# Side-chain replacements in a minibinder against an SRPBCC family protein

This site on an SRPBCC family protein from Alphaproteobacteria asks a binder to cover nonpolar surface while accommodating charges of both signs. A helical patch of glycine, alanine and isoleucine lies among arginine, lysine and glutamate side chains, beside tyrosine-bearing loops. All structures and binding effects reported here come from computation rather than experiment.

Target sequence: MTDAIQKTIEIKAPVERVWGALTDHEEFGAWFRVRLDGPFVVGGMSRGRMTYPGYENYPWDARVLVMDAPRLFAFEWPHIEAPDEDPDRAAWTRVEFRLEPTPAGTRLTVTESGFDALPPDRRVEFMRRNEGGWAIQLENIKAHVAG

Starting binder sequence: GSASLIKKLEEAFEKIMRPFKKLEELEESGDKGDAKKRRKLRDEFWDALDEFVEAFEEVMDDDDVSDEDRAKAAELFDRATDMMFDIIFAMRNQ

In silico complex, binder last:
Amino acid sequence: MTDAIQKTIEIKAPVERVWGALTDHEEFGAWFRVRLDGPFVVGGMSRGRMTYPGYENYPWDARVLVMDAPRLFAFEWPHIEAPDEDPDRAAWTRVEFRLEPTPAGTRLTVTESGFDALPPDRRVEFMRRNEGGWAIQLENIKAHVAG
Amino acid sequence: GSASLIKKLEEAFEKIMRPFKKLEELEESGDKGDAKKRRKLRDEFWDALDEFVEAFEEVMDDDDVSDEDRAKAAELFDRATDMMFDIIFAMRNQ
């Protein structure tokens, strides 16, 4: 079983534009559907709430790991299955966005890794859920940059 | 041709709808013994979603696809996204 998700999309825009869409907290929030409390700060926590209709009371929490402009943005976030589960005792996975310039624009790759820290009975379904989520969200990033 | 691309997408969308509707029914029942059924249906949903997104990209990346078919694809994508979020948030409440 692999312990990483990797998905790639081609975006017809320069790396600097795609970088802005990922790392400006208001732009990130627009395509991800989250309202972030403030800018991303390496070494700090990013907090917010979902903006998707009907789910506005669900929290976003992530620890920002890397912002190496314009090529690498990474954070980690907790996997909580039960509403009262302590996030300090949850497994955390790393999400990494890597940007490569191409003749037509940017190749954007998202990688999520670290699922081997989850219990085996939860690992597979969390990976499938997040893989489906990244498939959708990469298309949303592409559309956001185009609009 | 491009007509076959939109048809493939519509078929993939119907494959999402099937497990989604069953998950809605199980959520209304509240039967605790249904955890295995829910996991199996979610697995089915994720498989169908993968196929759907691949089909969606084929439509949107094809220069010969009509504006009408692009609009239909975008509508189905929005609906698939809504179903995905409903499932994700239902998982957080279980």

The 94-residue binder engages the site mainly through helices 2 and 3. Each mutant is made from and compared with the reference, the best design so far.

## D43N

Incorporating D43N is predicted to leave affinity about the same, so the starting design remains the reference. On binder helix 2, Asp43 forms a salt bridge with target Arg128 but lies near the like charge of target Glu125. Neutral Asn43 simply rests against Arg128, while binder Arg39 gains a bridge to Glu125. Lost and gained attractions may offset each other.

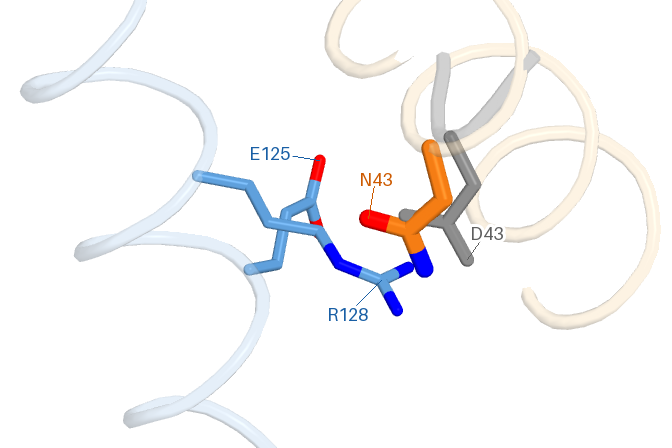
D43N is shown with target Glu125 and Arg128, with the old side chain gray, the new one orange and target residues blue. These views use one predicted model apiece and draw its polar contacts as dashes; the description keeps to bonds found in a majority of the models.

## F77H

In the F77H mutant, modelled recognition of the target is poorer than in the reference. His77, on binder helix 3, touches target Ile136 and Glu139 as Phe77 does, but its polar ring probably suits the isoleucine less well. Binder Asp82 also loses its hydrogen bond to target Tyr52. The replacement is dropped.

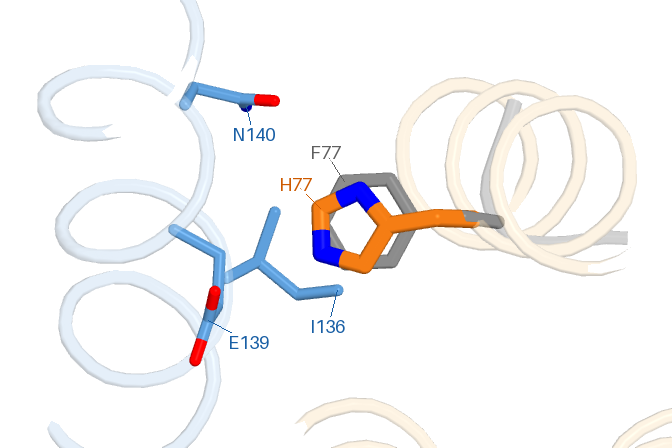
F77H is shown with target Ile136, Glu139 and Asn140.

## D61E

The D61E mutant is an approximately equivalent binder by prediction, and the reference stands. Either carboxylate at this helix 2 position pairs with target Lys142, suggesting that the flexible lysine accommodates both lengths.

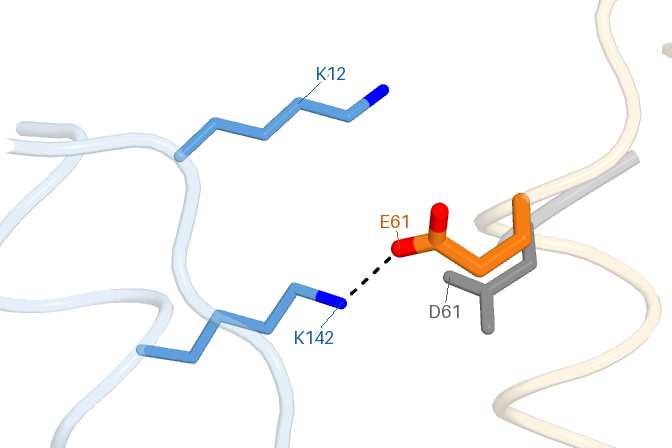
D61E is shown with target Lys12 and Lys142.

## L49W/T81V/F85I

Incorporating L49W/T81V/F85I is expected to reduce affinity sharply, and the set is discarded. Binder Trp49 retains leucine's contacts with target Gly132 and Ile136, Val81 stays against Ile136, and Ile85 adds target Tyr55 to the existing Tyr52 contact. Binder Met91, however, loses touch with target Glu125 and Arg129. The bulky indole may hold the helices apart, but no replacement is tested alone.

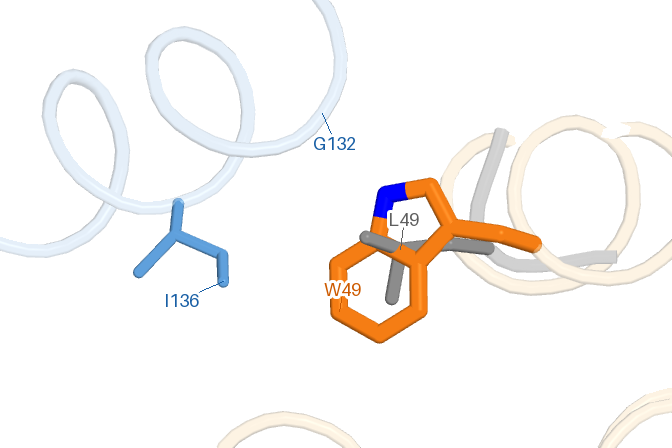
L49W is shown with target Gly132 and Ile136.

## D47H/F77R/F85H

With D47H/F77R/F85H, predicted recognition falls below that of the reference, which is retained. Binder His47 gives up aspartate's salt bridge to target Arg128. Binder Arg77 still touches target Ile136 and trades Glu139 for a hydrogen bond to Asn140, while His85 remains on target Tyr52. Losing an ion pair and making two nonpolar positions polar could both contribute.

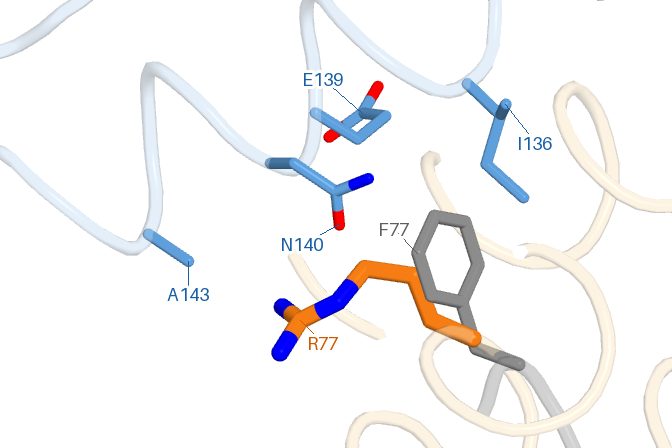
F77R is shown with target Ile136, Glu139, Asn140 and Ala143.

## F89Y

The F89Y mutant is predicted to be a stronger binder and becomes the reference. Near the end of binder helix 3, Tyr89 keeps phenylalanine's contacts with target Tyr55 and Tyr58 but leaves target Met50. Elsewhere, binder Trp46 reaches target Gly132 and binder Asp50 pairs with target Lys7. The hydroxyl may favor a slightly different seating, although the local contacts do not explain the gain.

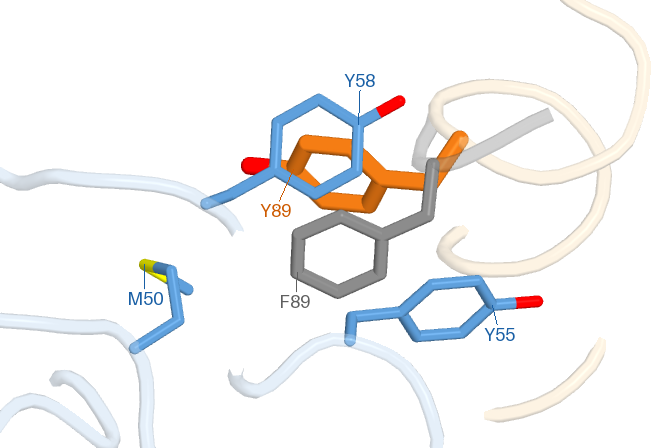
F89Y is shown with target Met50, Tyr55 and Tyr58.

## V53D/I88W/Y89F

Incorporating V53D/I88W/Y89F greatly lowers computed affinity, so none is kept. Binder Asp53 exchanges valine's packing against target Ala135 and Glu139 for likely repulsion from that glutamate. Binder Trp88 stays on target Arg129 and adds a hydrogen bond to Asn130. Phe89 still meets target Tyr55 and Tyr58 but undoes the preceding favorable replacement. Their separate effects are unresolved.

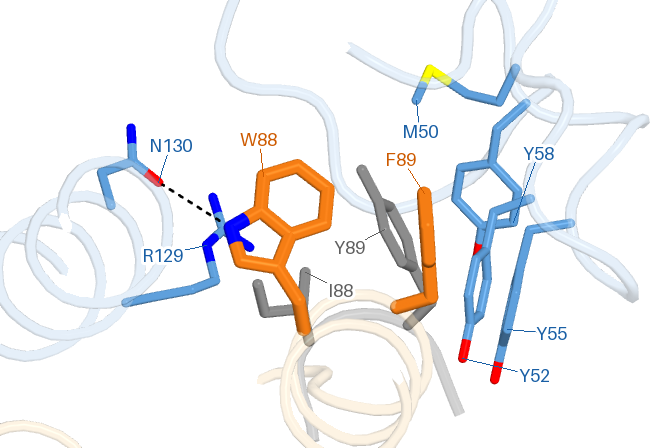
Y89F and I88W are shown with target Met50, Tyr52, Tyr55, Tyr58, Arg129 and Asn130.

## V53S/E57D/F85K

In the V53S/E57D/F85K mutant, recognition is modelled as poorer, leaving the reference unchanged. Binder Ser53 touches target Ala135 but no longer Glu139. Binder Asp57 gains a salt bridge to target Lys142 yet remains, like Glu57, an acid beside Glu139. Binder Lys85 keeps target Tyr52 and Tyr55 but loses Met50. Reduced nonpolar coverage may outweigh the new ion pair.

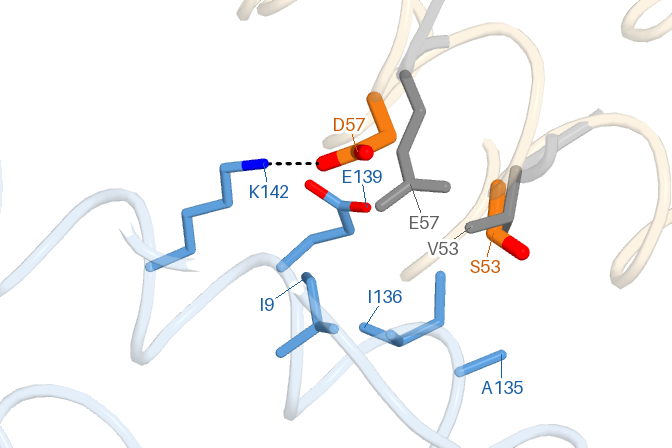
E57D and V53S are shown with target Ile9, Ala135, Ile136, Glu139 and Lys142.

## R92K

The R92K mutant is predicted to bind about as well as the reference and is not adopted. In the binder's terminal loop, Lys92 preserves packing and a backbone hydrogen bond with target Glu81. It loses arginine's salt bridge there and its contacts with target Tyr58 and Ile80, but also escapes the like charge of target Arg129, which may compensate.

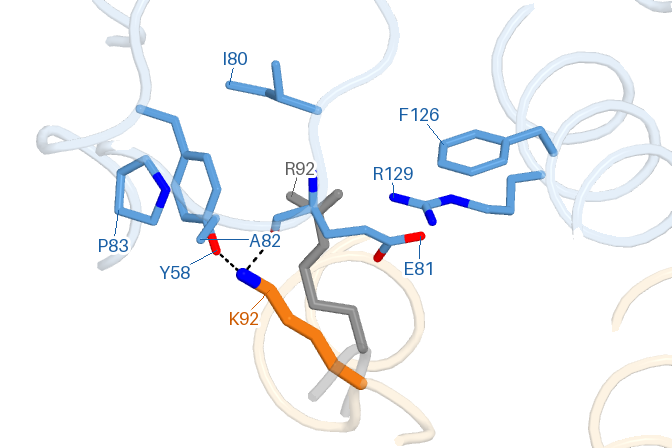
R92K is shown with target Tyr58, Ile80, Glu81, Ala82 and Arg129.

## F77H/I88E/A90M

Incorporating F77H/I88E/A90M is expected to weaken binding greatly, and the reference stays. Binder His77, already unfavorable alone, keeps its contacts and adds a hydrogen bond to target Asn140. Binder Glu88 lies against target Arg129, as isoleucine does, without forming a salt bridge. Met90 loses alanine's contact with target Tyr55. Poorer nonpolar packing along helix 3 is a plausible cause.

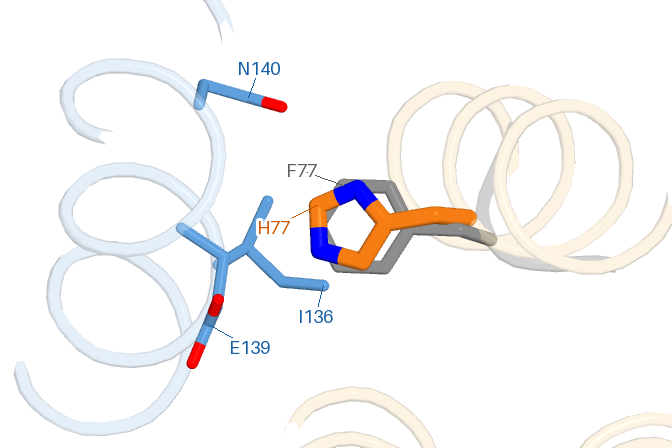
F77H is shown with target Ile136, Glu139 and Asn140.

## D82M

For D82M, computed recognition roughly equals that of the reference, which is kept. On binder helix 3, methionine substitutes packing against target Tyr52 for aspartate's hydrogen bond. A tyrosine offers both a ring and a hydroxyl, which may explain why either partner serves.

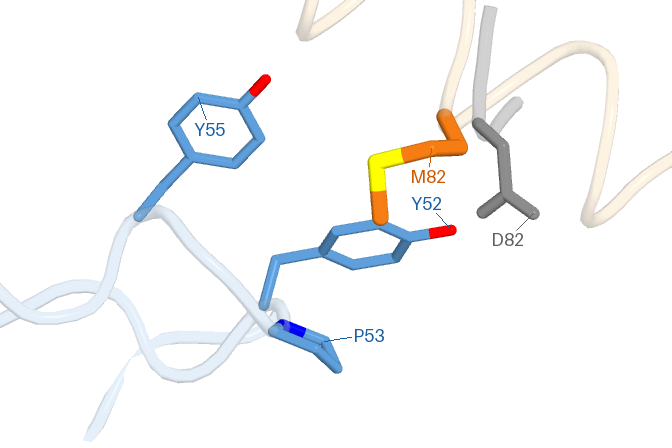
D82M is shown with target Tyr52, Pro53 and Tyr55.

## D50L/E57R/F85V

The D50L/E57R/F85V mutant is a stronger predicted binder and becomes the reference. Binder Arg57 turns a like-charge approach to target Glu139 into a salt bridge, touches target Ile9 and hydrogen-bonds to the backbone of target Thr8. Binder Leu50 gives up the bridge to target Lys7 and lies against Glu131. The smaller Val85 keeps target Tyr52 and Tyr55 but loses Met50. Charge reversal is an appealing explanation, though the gain can be assigned only to the set.

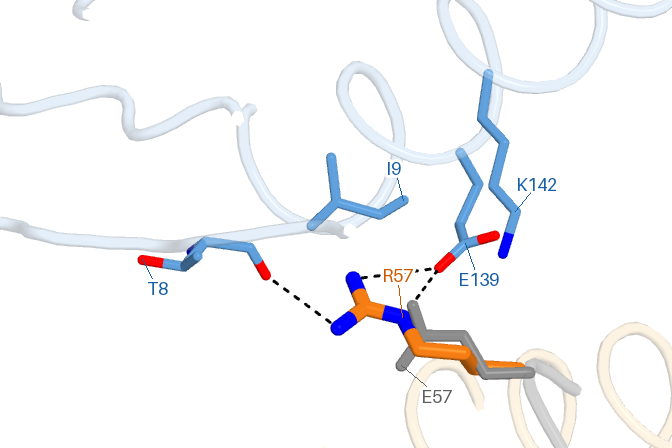
E57R is shown with target Thr8, Ile9, Glu139 and Lys142.

## L49M

Incorporating L49M should leave affinity nearly unchanged according to the prediction, so leucine stays. Binder Met49 loses target Gly132 but still covers Ile136, apparently enough for a nonpolar side chain of similar size.

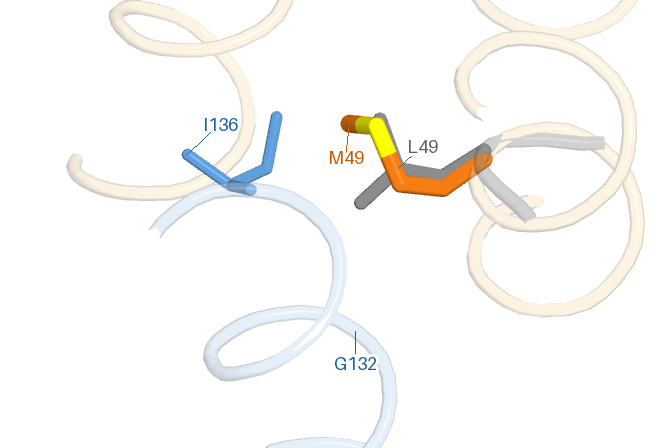
L49M is shown with target Gly132 and Ile136.

## D47G/L49E/Y89Q

In the D47G/L49E/Y89Q mutant, predicted recognition is poorer, and the set is dropped. Binder Gly47 cannot bridge to target Arg128 and hardly reaches it. Glu49 loses target Gly132 and brings a charge against Ile136. Binder Gln89 keeps target Tyr58 and hydrogen-bonds to the Gly54 backbone, but gives up packing on Tyr55 and a backbone hydrogen bond to Tyr58. Any of these could contribute.

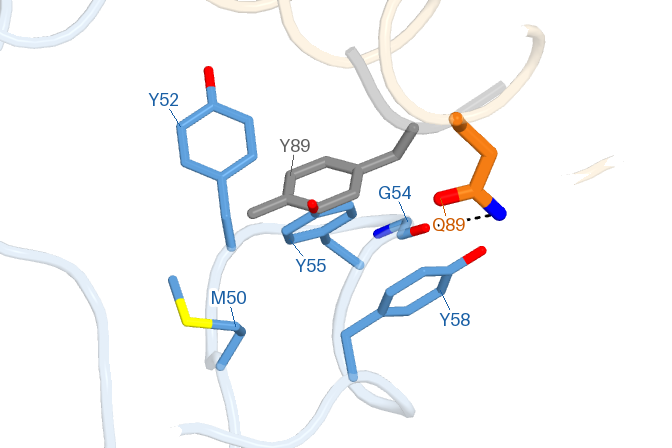
Y89Q is shown with target Met50, Tyr52, Gly54, Tyr55 and Tyr58.

## F56D/D61Q/I88K

The F56D/D61Q/I88K mutant is modelled as a weaker binder than the reference and is not kept. Binder Asp56 puts a like charge beside target Glu139 where phenylalanine had packed. Gln61 forfeits the salt bridge to target Lys142, and Lys88 lies against positively charged target Arg129. Together they probably worsen the charge match.

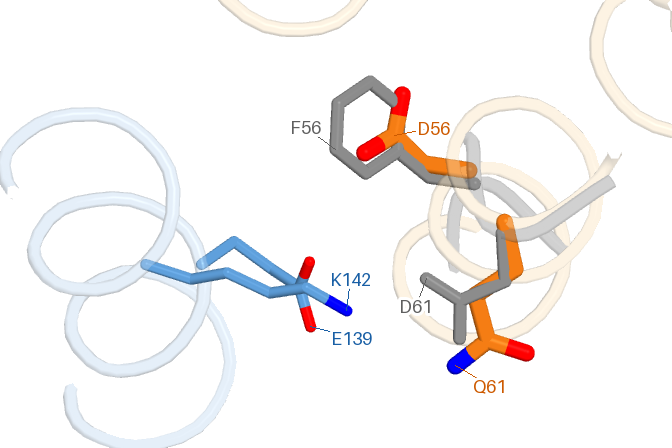
F56D and D61Q are shown with target Glu139 and Lys142.

## F77L

Incorporating F77L has little effect on computed affinity, and phenylalanine is retained. Binder Leu77 loses target Glu139 but stays on Ile136. Alongside the histidine result, this suggests that nonpolar character matters more here than a ring.

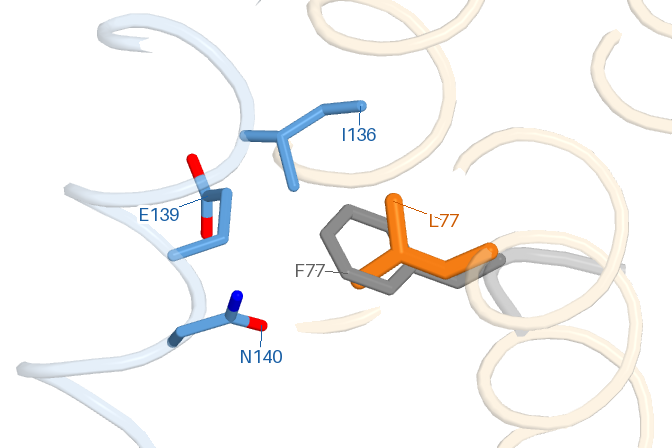
F77L is shown with target Ile136, Glu139 and Asn140.

## The resulting design

The best design carries D50L/E57R/F85V/F89Y. It is predicted to bind far better than the starting design, with a confidently modelled interface.

Final binder sequence: GSASLIKKLEEAFEKIMRPFKKLEELEESGDKGDAKKRRKLRDEFWDALLEFVEAFREVMDDDDVSDEDRAKAAELFDRATDMMVDIIYAMRNQ

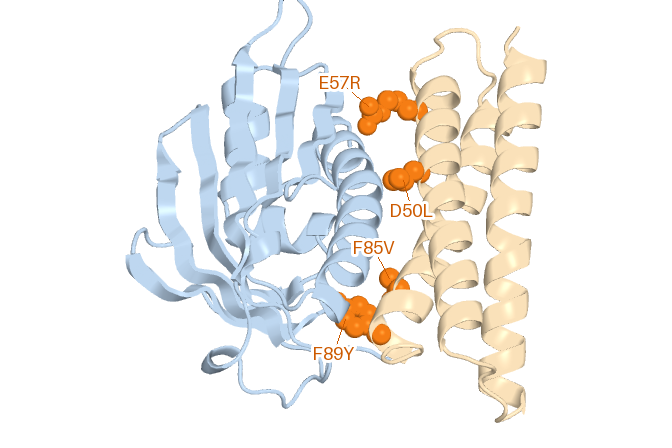
The final complex is shown with the target pale blue, the binder pale orange and side chains that differ from the start as orange spheres.

## What the target asks of a binder

The predictions favor nonpolar coverage of the target helix around Gly132, Ala135 and Ile136. Binder Trp46, Val53 and Met84 contribute, together with leucine or methionine at 49 and phenylalanine or leucine at 77. Binder Phe56, Leu50 and Ile88 lie against the neighboring long, charged side chains.

At the target's tyrosine loop, tyrosine is favored over phenylalanine at binder position 89. Valine suffices at 85 in the final combination, and 82 accepts aspartate or methionine.

Around these patches, the favored design matches charges: binder Asp47 faces target Arg128, Arg57 faces Glu139, and either acid at 61 faces Lys142. Binder position 43 tolerates asparagine, and 92 tolerates lysine.

The predictions argue against histidine at binder position 77. With less certainty, because the replacements come in groups, they also disfavor acids at 53 or 56 near target Glu139, tryptophan or glutamate at 49, charged residues at 88 and loss of the acid at 47.